The target is a YopX protein domain-containing protein from a Bacteroidota bacterium, and the sequence used here may cover just one domain of it. The binder is a 94-residue minibinder.

Target sequence: MGSRFKFKAWDKDKKLLIRPGNVSFQKGELVIPNCVILQYTGFVDKLGQEIYEDDILLIGDIKYHVFWDNQEHTWNYKSQSQSIKMNRVFALTTVIGYNAYERGEKE

Starting binder sequence: SLLEDIAQTLGSPIPAKFADEGLTLKAKVEDGKIILEATAPKEVVDELKKKIEKYAKERLEFIIKVVREDAKKQGEDVEGLLKGIEVELDLKPN

Computed backbone of the complex, before any changes:
């Protein structure tokens, strides 16, 4: 590995988050057949759980979708129309509810 | 900065009850003070002011608790910053 990073994989056929077994790099990208790669954001929630790409964070009844913003090159969170850059304080006020892929809210 | 992160977090969640009334909310830091910039329809703006002030106070108290607990785990002293937080609500009709 040229750098240290963490990820989860969504298996499109089994419809499950999995721990990757066999992995490959193609043109500098991590590829796992039939999987979507979900990167660790570097943030943790109130319980110390690591927040990953496309996780849905909860504050009471409010849901925030965590995503990579290609314009700003930052991890952002959004609810409805407002997209905001992630920060440690915000993350620590949330709890991870689920990943968007787990409930068919992505793709 | 920590103050900017607190300001952004204070302005992030708009409860559905306020969003349904047409409230917008965002926050920034100016001259060491948190400015909550809000807009709401003319017909409800006066009604919402006290509700927004109550919400912001309660949300800030929760954020401060979270920051204090995290700072304790990190061995950091944040009490001077936390005790000096000032918040101004700038509410206008849209």
């Amino acid at each position: 590995m040229g750098s240290r990073f963490k990820f989860k994989a969504w298996d499109k056929d089994k419809k499950l988050l999995i721990r990757p077994g066999n992995v490959s790099f193609q043109k500098g990208e991590l590829v796992i057949p039939n999987c979507v790669i979900l990167q660790y954001t570097g943030f943790v929630d109130k319980l110390g759980q690591e927040i990953y790409e496309d996780d849905i964070l909860l504050i009471g009844d409010i849901k925030y979708h965590v995503f990579w913003d290609n314009q700003e090159h930052t991890w952002n969170y959004k609810s409805q129309s407002q997209s905001i850059k992630m920060n440690r304080v915000f993350a620590l006020t949330t709890v991870i509810g689920y990943n968007a892929y787990e409930r068919g809210e992505k793709e | 900065s920590l103050l900017e992160d607190i300001a952004q977090t204070l302005g992030s969640p708009i409860p559905a009850k306020f969003a349904d009334e047409g409230l917008t909310l965002k926050a920034k830091v100016e001259d060491g003070k948190i400015i909550l910039e809000a807009t709401a329809p003319k017909e409800v703006v006066d009604e919402l002011k006290k509700k927004i002030e109550k919400y912001a106070k309660e949300r800030l108290e929760f954020i401060i608790k979270v920051v204090r607990e995290d700072a304790k785990k990190q061995g950091e002293d944040v009490e001077g910053l936390l005790k000096g937080i000032e918040v101004e609500l700038d509410l206008k009709p849209n």

The target's site combines helical residues (R88, V89, F90, L92, T93), strand residues (I59, I62, Y64, Y77) and loop residues (K46, Q80, Q82, I84, N87). The binder meets it mainly through two helices. All structures and outcomes here are a computational model's view of the interface, not laboratory measurements.

Each candidate is made from the baseline, the best design so far, and its replacements carry forward only if it becomes the new baseline. Replacements are always in the binder.

The first candidate is L2R/K26M. L2, in helix 1, grazes target V89, while K26, in strand 1, has no lasting contact. In terms of predicted binding, L2R/K26M is neither a gain nor a loss relative to the baseline. R2 still only grazes V89 and M26 stays clear, which suggests that both positions are too peripheral for these changes in charge to matter.

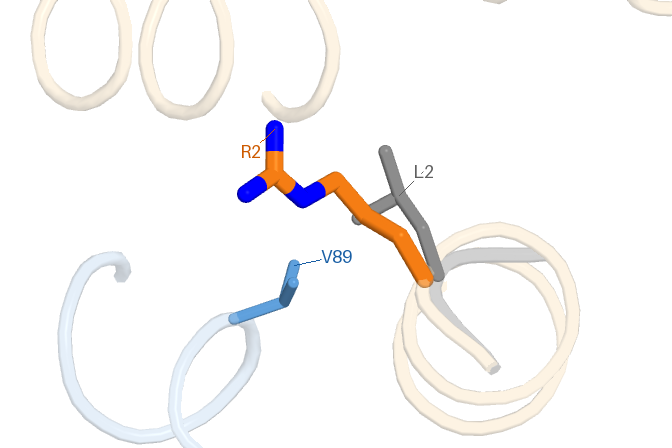
L2R beside target V89, with the old side chain in gray, the new one in orange and the target in blue. Only one of the repeated predictions is pictured each time, with dashes for its possible hydrogen bonds; the text counts only contacts that most of the models share.

D5F/S12N changes helix 1. D5 rests against target N87 and V89. S12 hydrogen-bonds to target Y77 and, through its backbone, to Y64, while nestling against Y77 and F90. This variant's engagement with the target is predicted to fade. F5 keeps the same partners, but N12 gives up all the serine's contacts and touches target I84 instead. The lost hydrogen bonds are the likelier cause, though the two replacements are not tested separately.

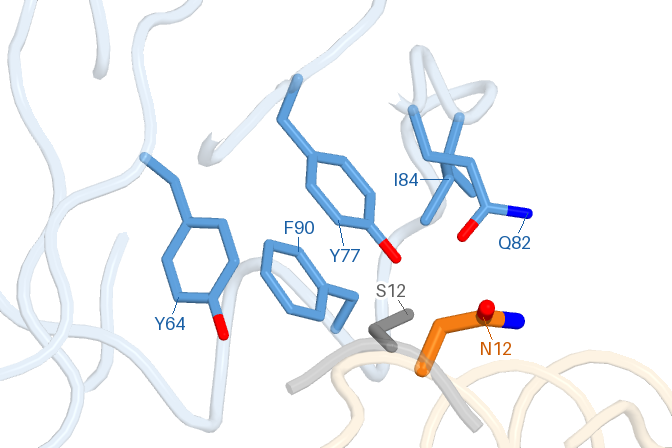
S12N with target Y64, Y77, I84 and F90.

P13Y/F62Y puts a tyrosine in each helix. P13, in helix 1, lies against target I59 and Y64, and F62, in helix 2, against target T93. Predicted binding after P13Y/F62Y is stronger, and this becomes the baseline. Y13 keeps I59 and hydrogen-bonds to T93, while Y62 keeps T93 and hydrogen-bonds to target K46. Binder A16 also settles onto target I62, although binder Q8 loses its hydrogen bond to the target K85 backbone. Tyrosine plausibly suits this mixed surface by pairing a ring for packing with a polar tip, but neither replacement can be credited alone.

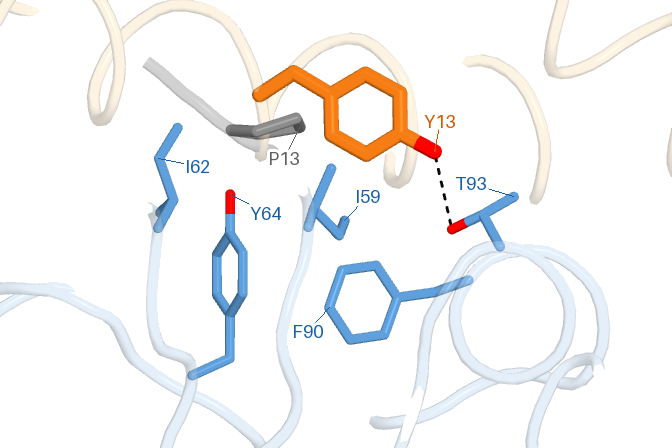
P13Y with target I59, I62, Y64, F90 and T93.

In K28R/Q74R, strand residue K28 starts with no stable target contact, and Q74, in helix 2, only brushes target R88. The prediction for this variant is affinity parity with the baseline. R28 finds no partner, and R74 brings a positive charge near the equally positive R88. Flexible side chains at the rim may have enough freedom to soften that repulsion.

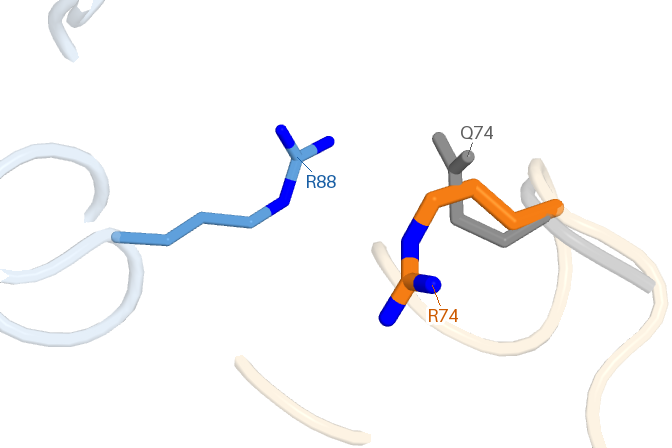
Q74R with target R88.

K17R/Q74M replaces two residues with glancing contacts: K17, in helix 1, with target I62, and Q74 with target R88. The takeaway is that modelled binding holds steady. Both new side chains touch the same partners just as lightly, so the interface appears to depend little on either.

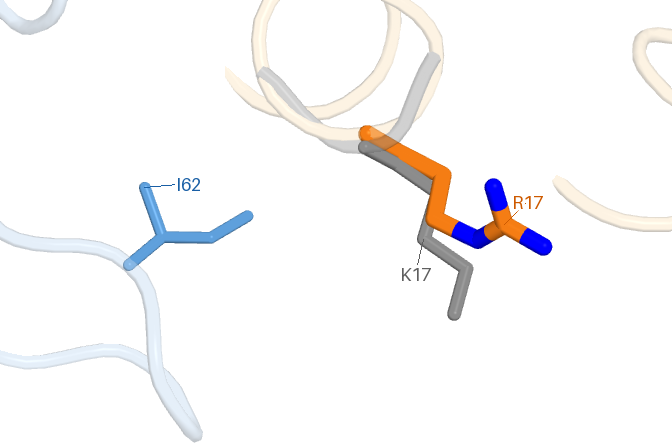
K17R with target I62.

I6Q/I63V changes an isoleucine in each helix. I6 skims target V89, and I63 skims V89 and T93. In predicted binding, this is a large step backward from the baseline. The variant cannot be placed reliably on the target, so there are no new contacts to explain the loss. One possibility is that these isoleucines support the packing of the binder's helices, which a polar glutamine or a shorter valine could disturb.

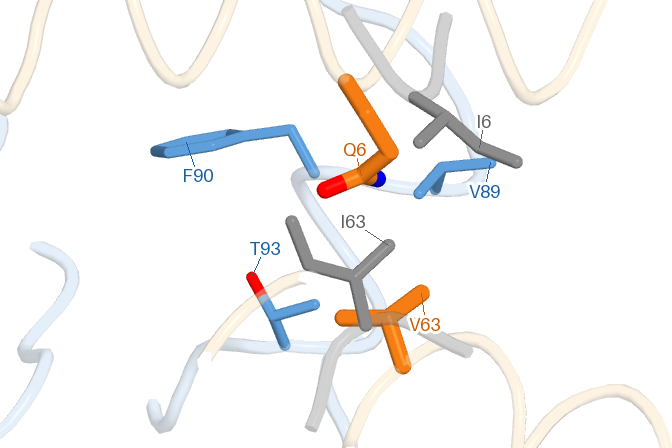
I6Q/I63V overlaid on the baseline's pose, with target V89, F90 and T93.

Next comes T9L/Y62L. T9, in helix 1, sits against target V89 and F90 and hydrogen-bonds to the F90 backbone, while Y62 bonds to target K46 and leans on T93. Engagement with the target is expected to fade sharply. L9 touches F90 and T93 but has no hydroxyl for the backbone bond, and L62 holds no lasting contact. Binder S12 also loses target Y77, and its backbone bond to Y64 gives way to a different hydrogen bond with that residue. Nonpolar contact alone seems a poor substitute for the two hydroxyl-bearing side chains.

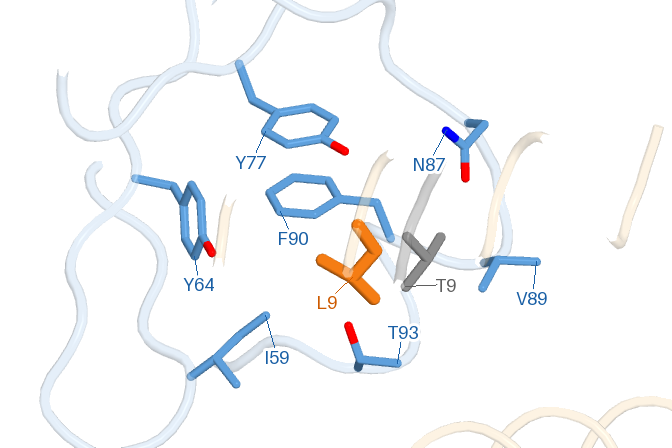
T9L with target Y64, Y77, V89, F90 and T93.

L2E/S12Y replaces L2, which grazes target V89, and S12, with its hydrogen bonds to target Y64 and Y77. Computed binding afterward is much weaker. Yet new contacts appear: E2 forms a salt bridge with target R88, Y12 lies against target Y64, Y77, I84 and F90, binder I6 meets target V89, and binder Q8 bonds to target N87 and the K85 backbone. The serine's hydrogen bonds disappear, as does binder A16's contact with target I62. The additions apparently cannot make up for the close fit of a small residue at position 12.

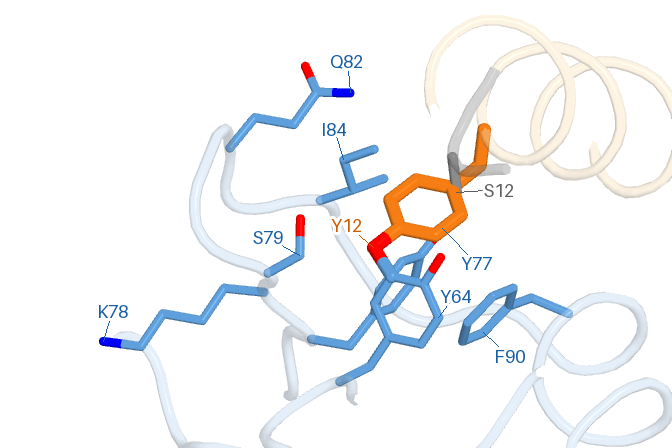
S12Y with target Y64, Y77, Q82, I84 and F90.

L2M/D5N alters the start of helix 1, where L2 brushes target V89 and D5 rests on N87 and V89. Predicted affinity is on a par with the baseline. M2 and N5 reproduce those contacts, suggesting that the negative charge at position 5 is dispensable.

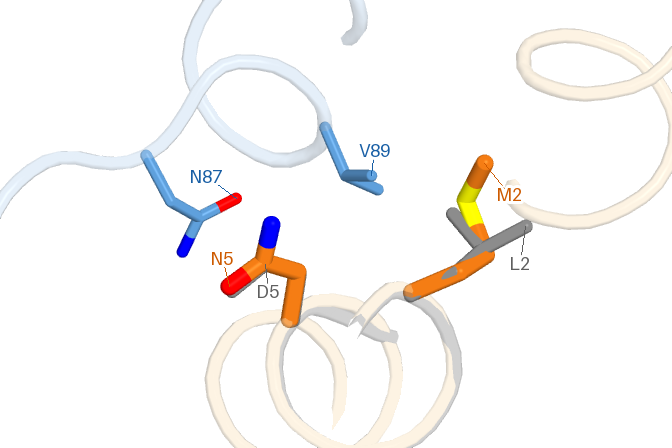
L2M/D5N with target N87 and V89.

A16M/V66L enlarges two side chains: A16, in helix 1, against target I62, and V66, in helix 2, against target L92 and T93. The upshot is that predicted binding deteriorates. M16 keeps I62 and reaches target S79 and Q80, but L66 loses L92, and binder Y62 no longer leans on T93. Binder I6 gains contact with target V89, and binder E76 a salt bridge with target R88. Extra bulk at either position may shift helix 2 out of its snug fit.

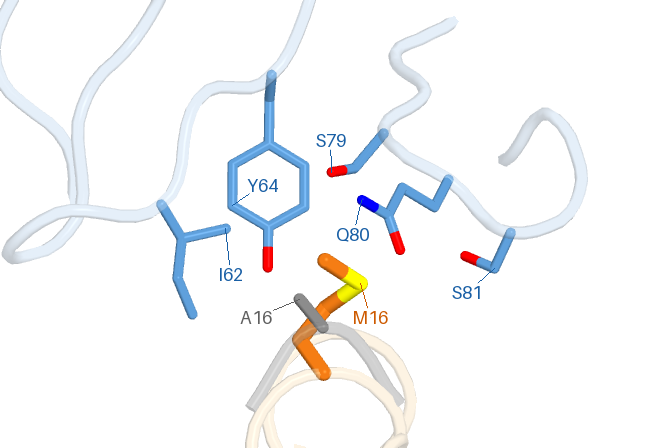
A16M with target I62, Y64, S79 and Q80.

A16S/R59Q changes the same alanine on target I62, along with R59, a helix 2 residue that skims target I59. For modelled binding, this is neither a gain nor a loss. S16 keeps I62 and hydrogen-bonds to target Y64, Q59 makes no lasting contact, and binder Y62 adds a bond to the target T93 backbone. Serine seems small enough to fit, and the new bonds may do little more than replace bonds to water.

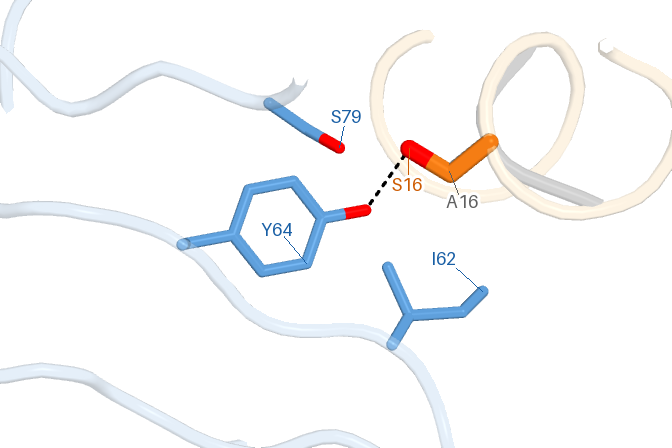
A16S with target I62, Y64 and S79.

D5S/Q8N shortens two polar residues in helix 1. D5 touches target N87 and V89, and Q8 lightly brushes target Y77, I84 and N87. The variant's engagement is predicted to remain steady. S5 keeps both partners and N8 settles against I84, so this edge of the site seems to accept various modest polar side chains.

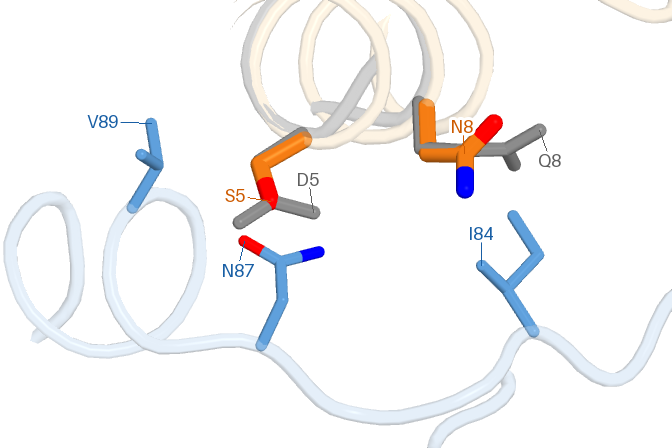
D5S/Q8N with target I84, N87 and V89.

D5Y/I6F places aromatic rings where D5 meets target N87 and V89 and I6 grazes V89. Binding after this pair is predicted to be far weaker. No dependable bound arrangement emerges, so contacts cannot show why. The rings may crowd the target or the binder's own core. Both candidates that alter I6 end this way, which casts suspicion on that position without isolating it.

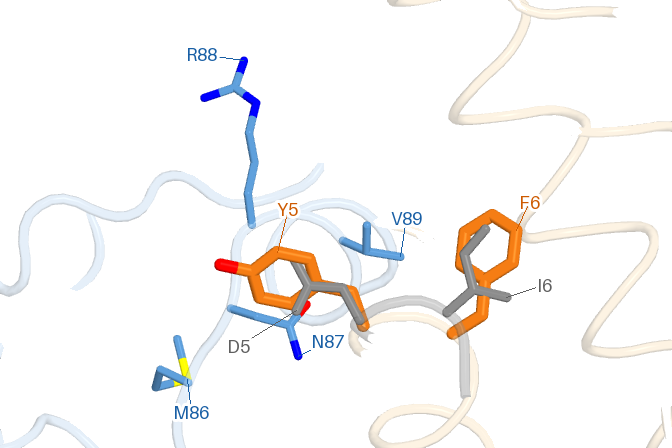
D5Y/I6F overlaid on the baseline's pose, with target M86, N87, R88 and V89.

In A19E/Y55N, loop residue A19 starts out just reaching target Q80, and Y55, in helix 2, just reaching target I62. The computed result is affinity parity. E19 makes fuller contact with Q80, and N55 has no stable partner. Binder S12 gains packing against target Y64 while binder A16 loses I62, and these small changes may cancel.

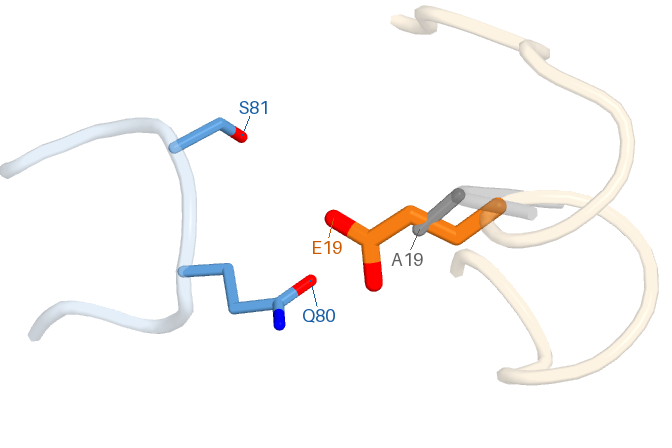
A19E with target Q80 and S81.

L25M/D70M replaces L25, which brushes target Q82 from strand 1, and D70, a helix 2 residue that forms a salt bridge with target R88 and touches L92. The takeaway is that predicted binding holds steady. The M25 backbone hydrogen-bonds to Q82, and M70 lies along R88 and L92. Either the salt bridge contributes little, or the new contacts compensate for it.

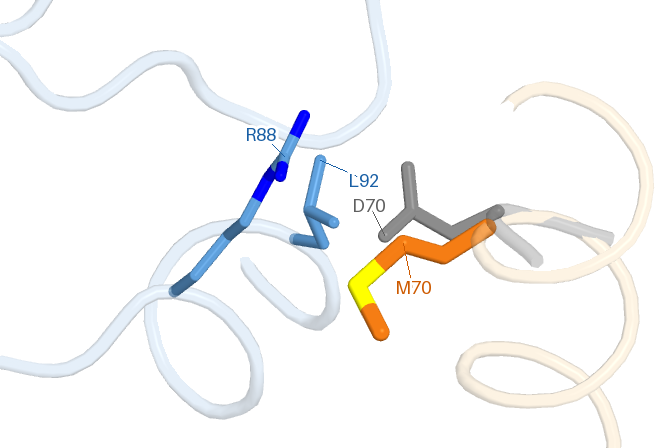
D70M with target R88 and L92.

T9F/K17M changes T9, which touches target V89 and F90 and bonds to the F90 backbone, and K17, which skims target I62. Modelled engagement falls steeply. M17 skims I62 as before, while F9 meets target I59 and F90 without the backbone bond. Binder S12 loses its hydrogen bonds to target Y64 and Y77, and binder Y13 its bond to target T93. As with leucine, a larger nonpolar residue at position 9 probably unseats the neighboring turn of helix 1.

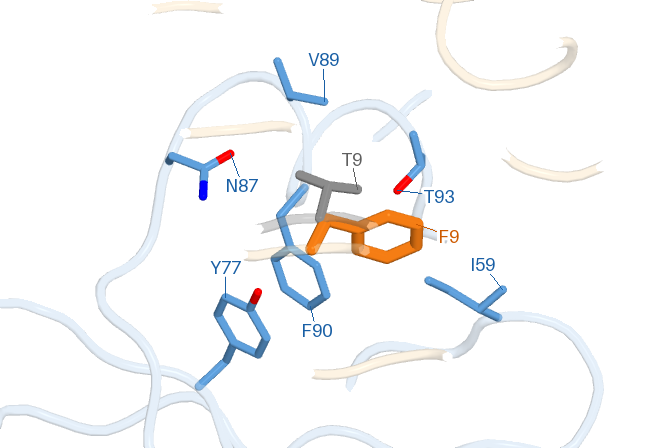
T9F with target I59, Y77, V89, F90 and T93.

S12Y/Y62Q replaces the serine bonded to target Y64 and Y77 and the tyrosine that engages target K46 and T93. Expected binding is weaker. The binder shifts on the target, with Y12 touching Y77, I84 and F90 without the serine's hydrogen bonds, and Q62 holding no contact. Binder I6, Q8 and E76 gain contacts with target V89, N87 and R88, respectively, but binder A16 loses target I62 and binder V66 loses target T93. The shift may accommodate the ring at position 12 at the expense of the fit elsewhere.

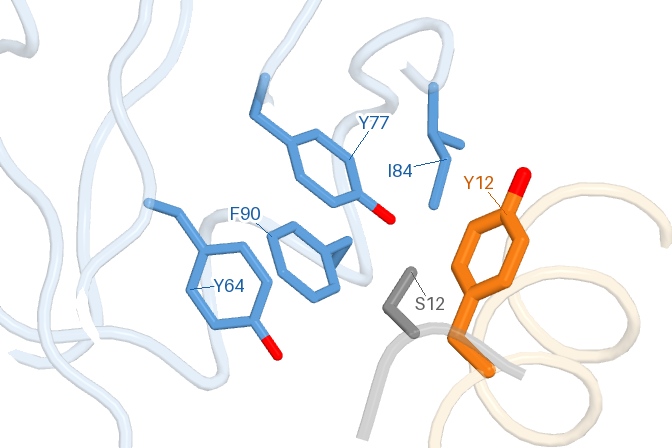
S12Y with target Y64, Y77, I84 and F90.

P15N/A16G changes neighbors in helix 1. P15 has no stable target contact, and A16 rests on target I62. Predicted binding after P15N/A16G is stronger, and this becomes the baseline. N15 only brushes target Q82, and G16 only brushes target I62 and Y64, so the gains lie elsewhere. Binder T9 reaches target T93, binder R59 hydrogen-bonds to the T93 backbone, and binder Y13 picks up I62 while losing its bond to T93. Removing a rigid proline and a methyl group may let the helices seat better, though the share of each replacement is unknown.

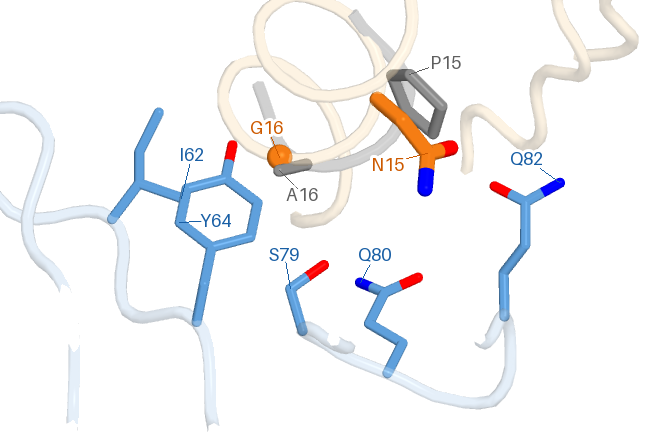
P15N/A16G with target I62, Y64, S79, Q80 and Q82.

The best design overall carries P13Y/P15N/A16G/F62Y. It is predicted to bind far better than the starting binder, and its interface is modelled with confidence.

Final binder sequence: SLLEDIAQTLGSYINGKFADEGLTLKAKVEDGKIILEATAPKEVVDELKKKIEKYAKERLEYIIKVVREDAKKQGEDVEGLLKGIEVELDLKPN

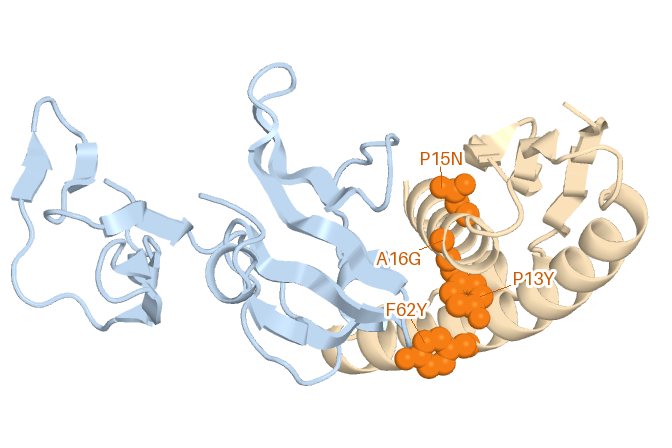
The final complex, with the target in pale blue, the binder in pale orange and the side chains that differ from the start as orange spheres.

Because replacements come in pairs, lessons about single positions are inferences. The predictions favor small hydroxyl-bearing residues at the center of helix 1: T9 to bond with the target F90 backbone, and S12 to fit against target Y64 and Y77. Around them, they favor Y13 over target I59 and I62, Y62 between target K46 and T93, and asparagine with glycine at positions 15 and 16. Helix 2 completes the interface, with R59 at target I59 and T93, V66 and V67 covering target V89, L92 and T93, and D70 beside target R88, where methionine is also tolerated.

The predictions leave room for small polar residues at positions 5 and 8, and show no evident reward for extra salt bridges to target R88. They argue against enlarging positions 9 or 12, removing the tyrosine at 62, adding bulk at 16 and 66 together, or disturbing I6 and I63, however lightly those two touch the target.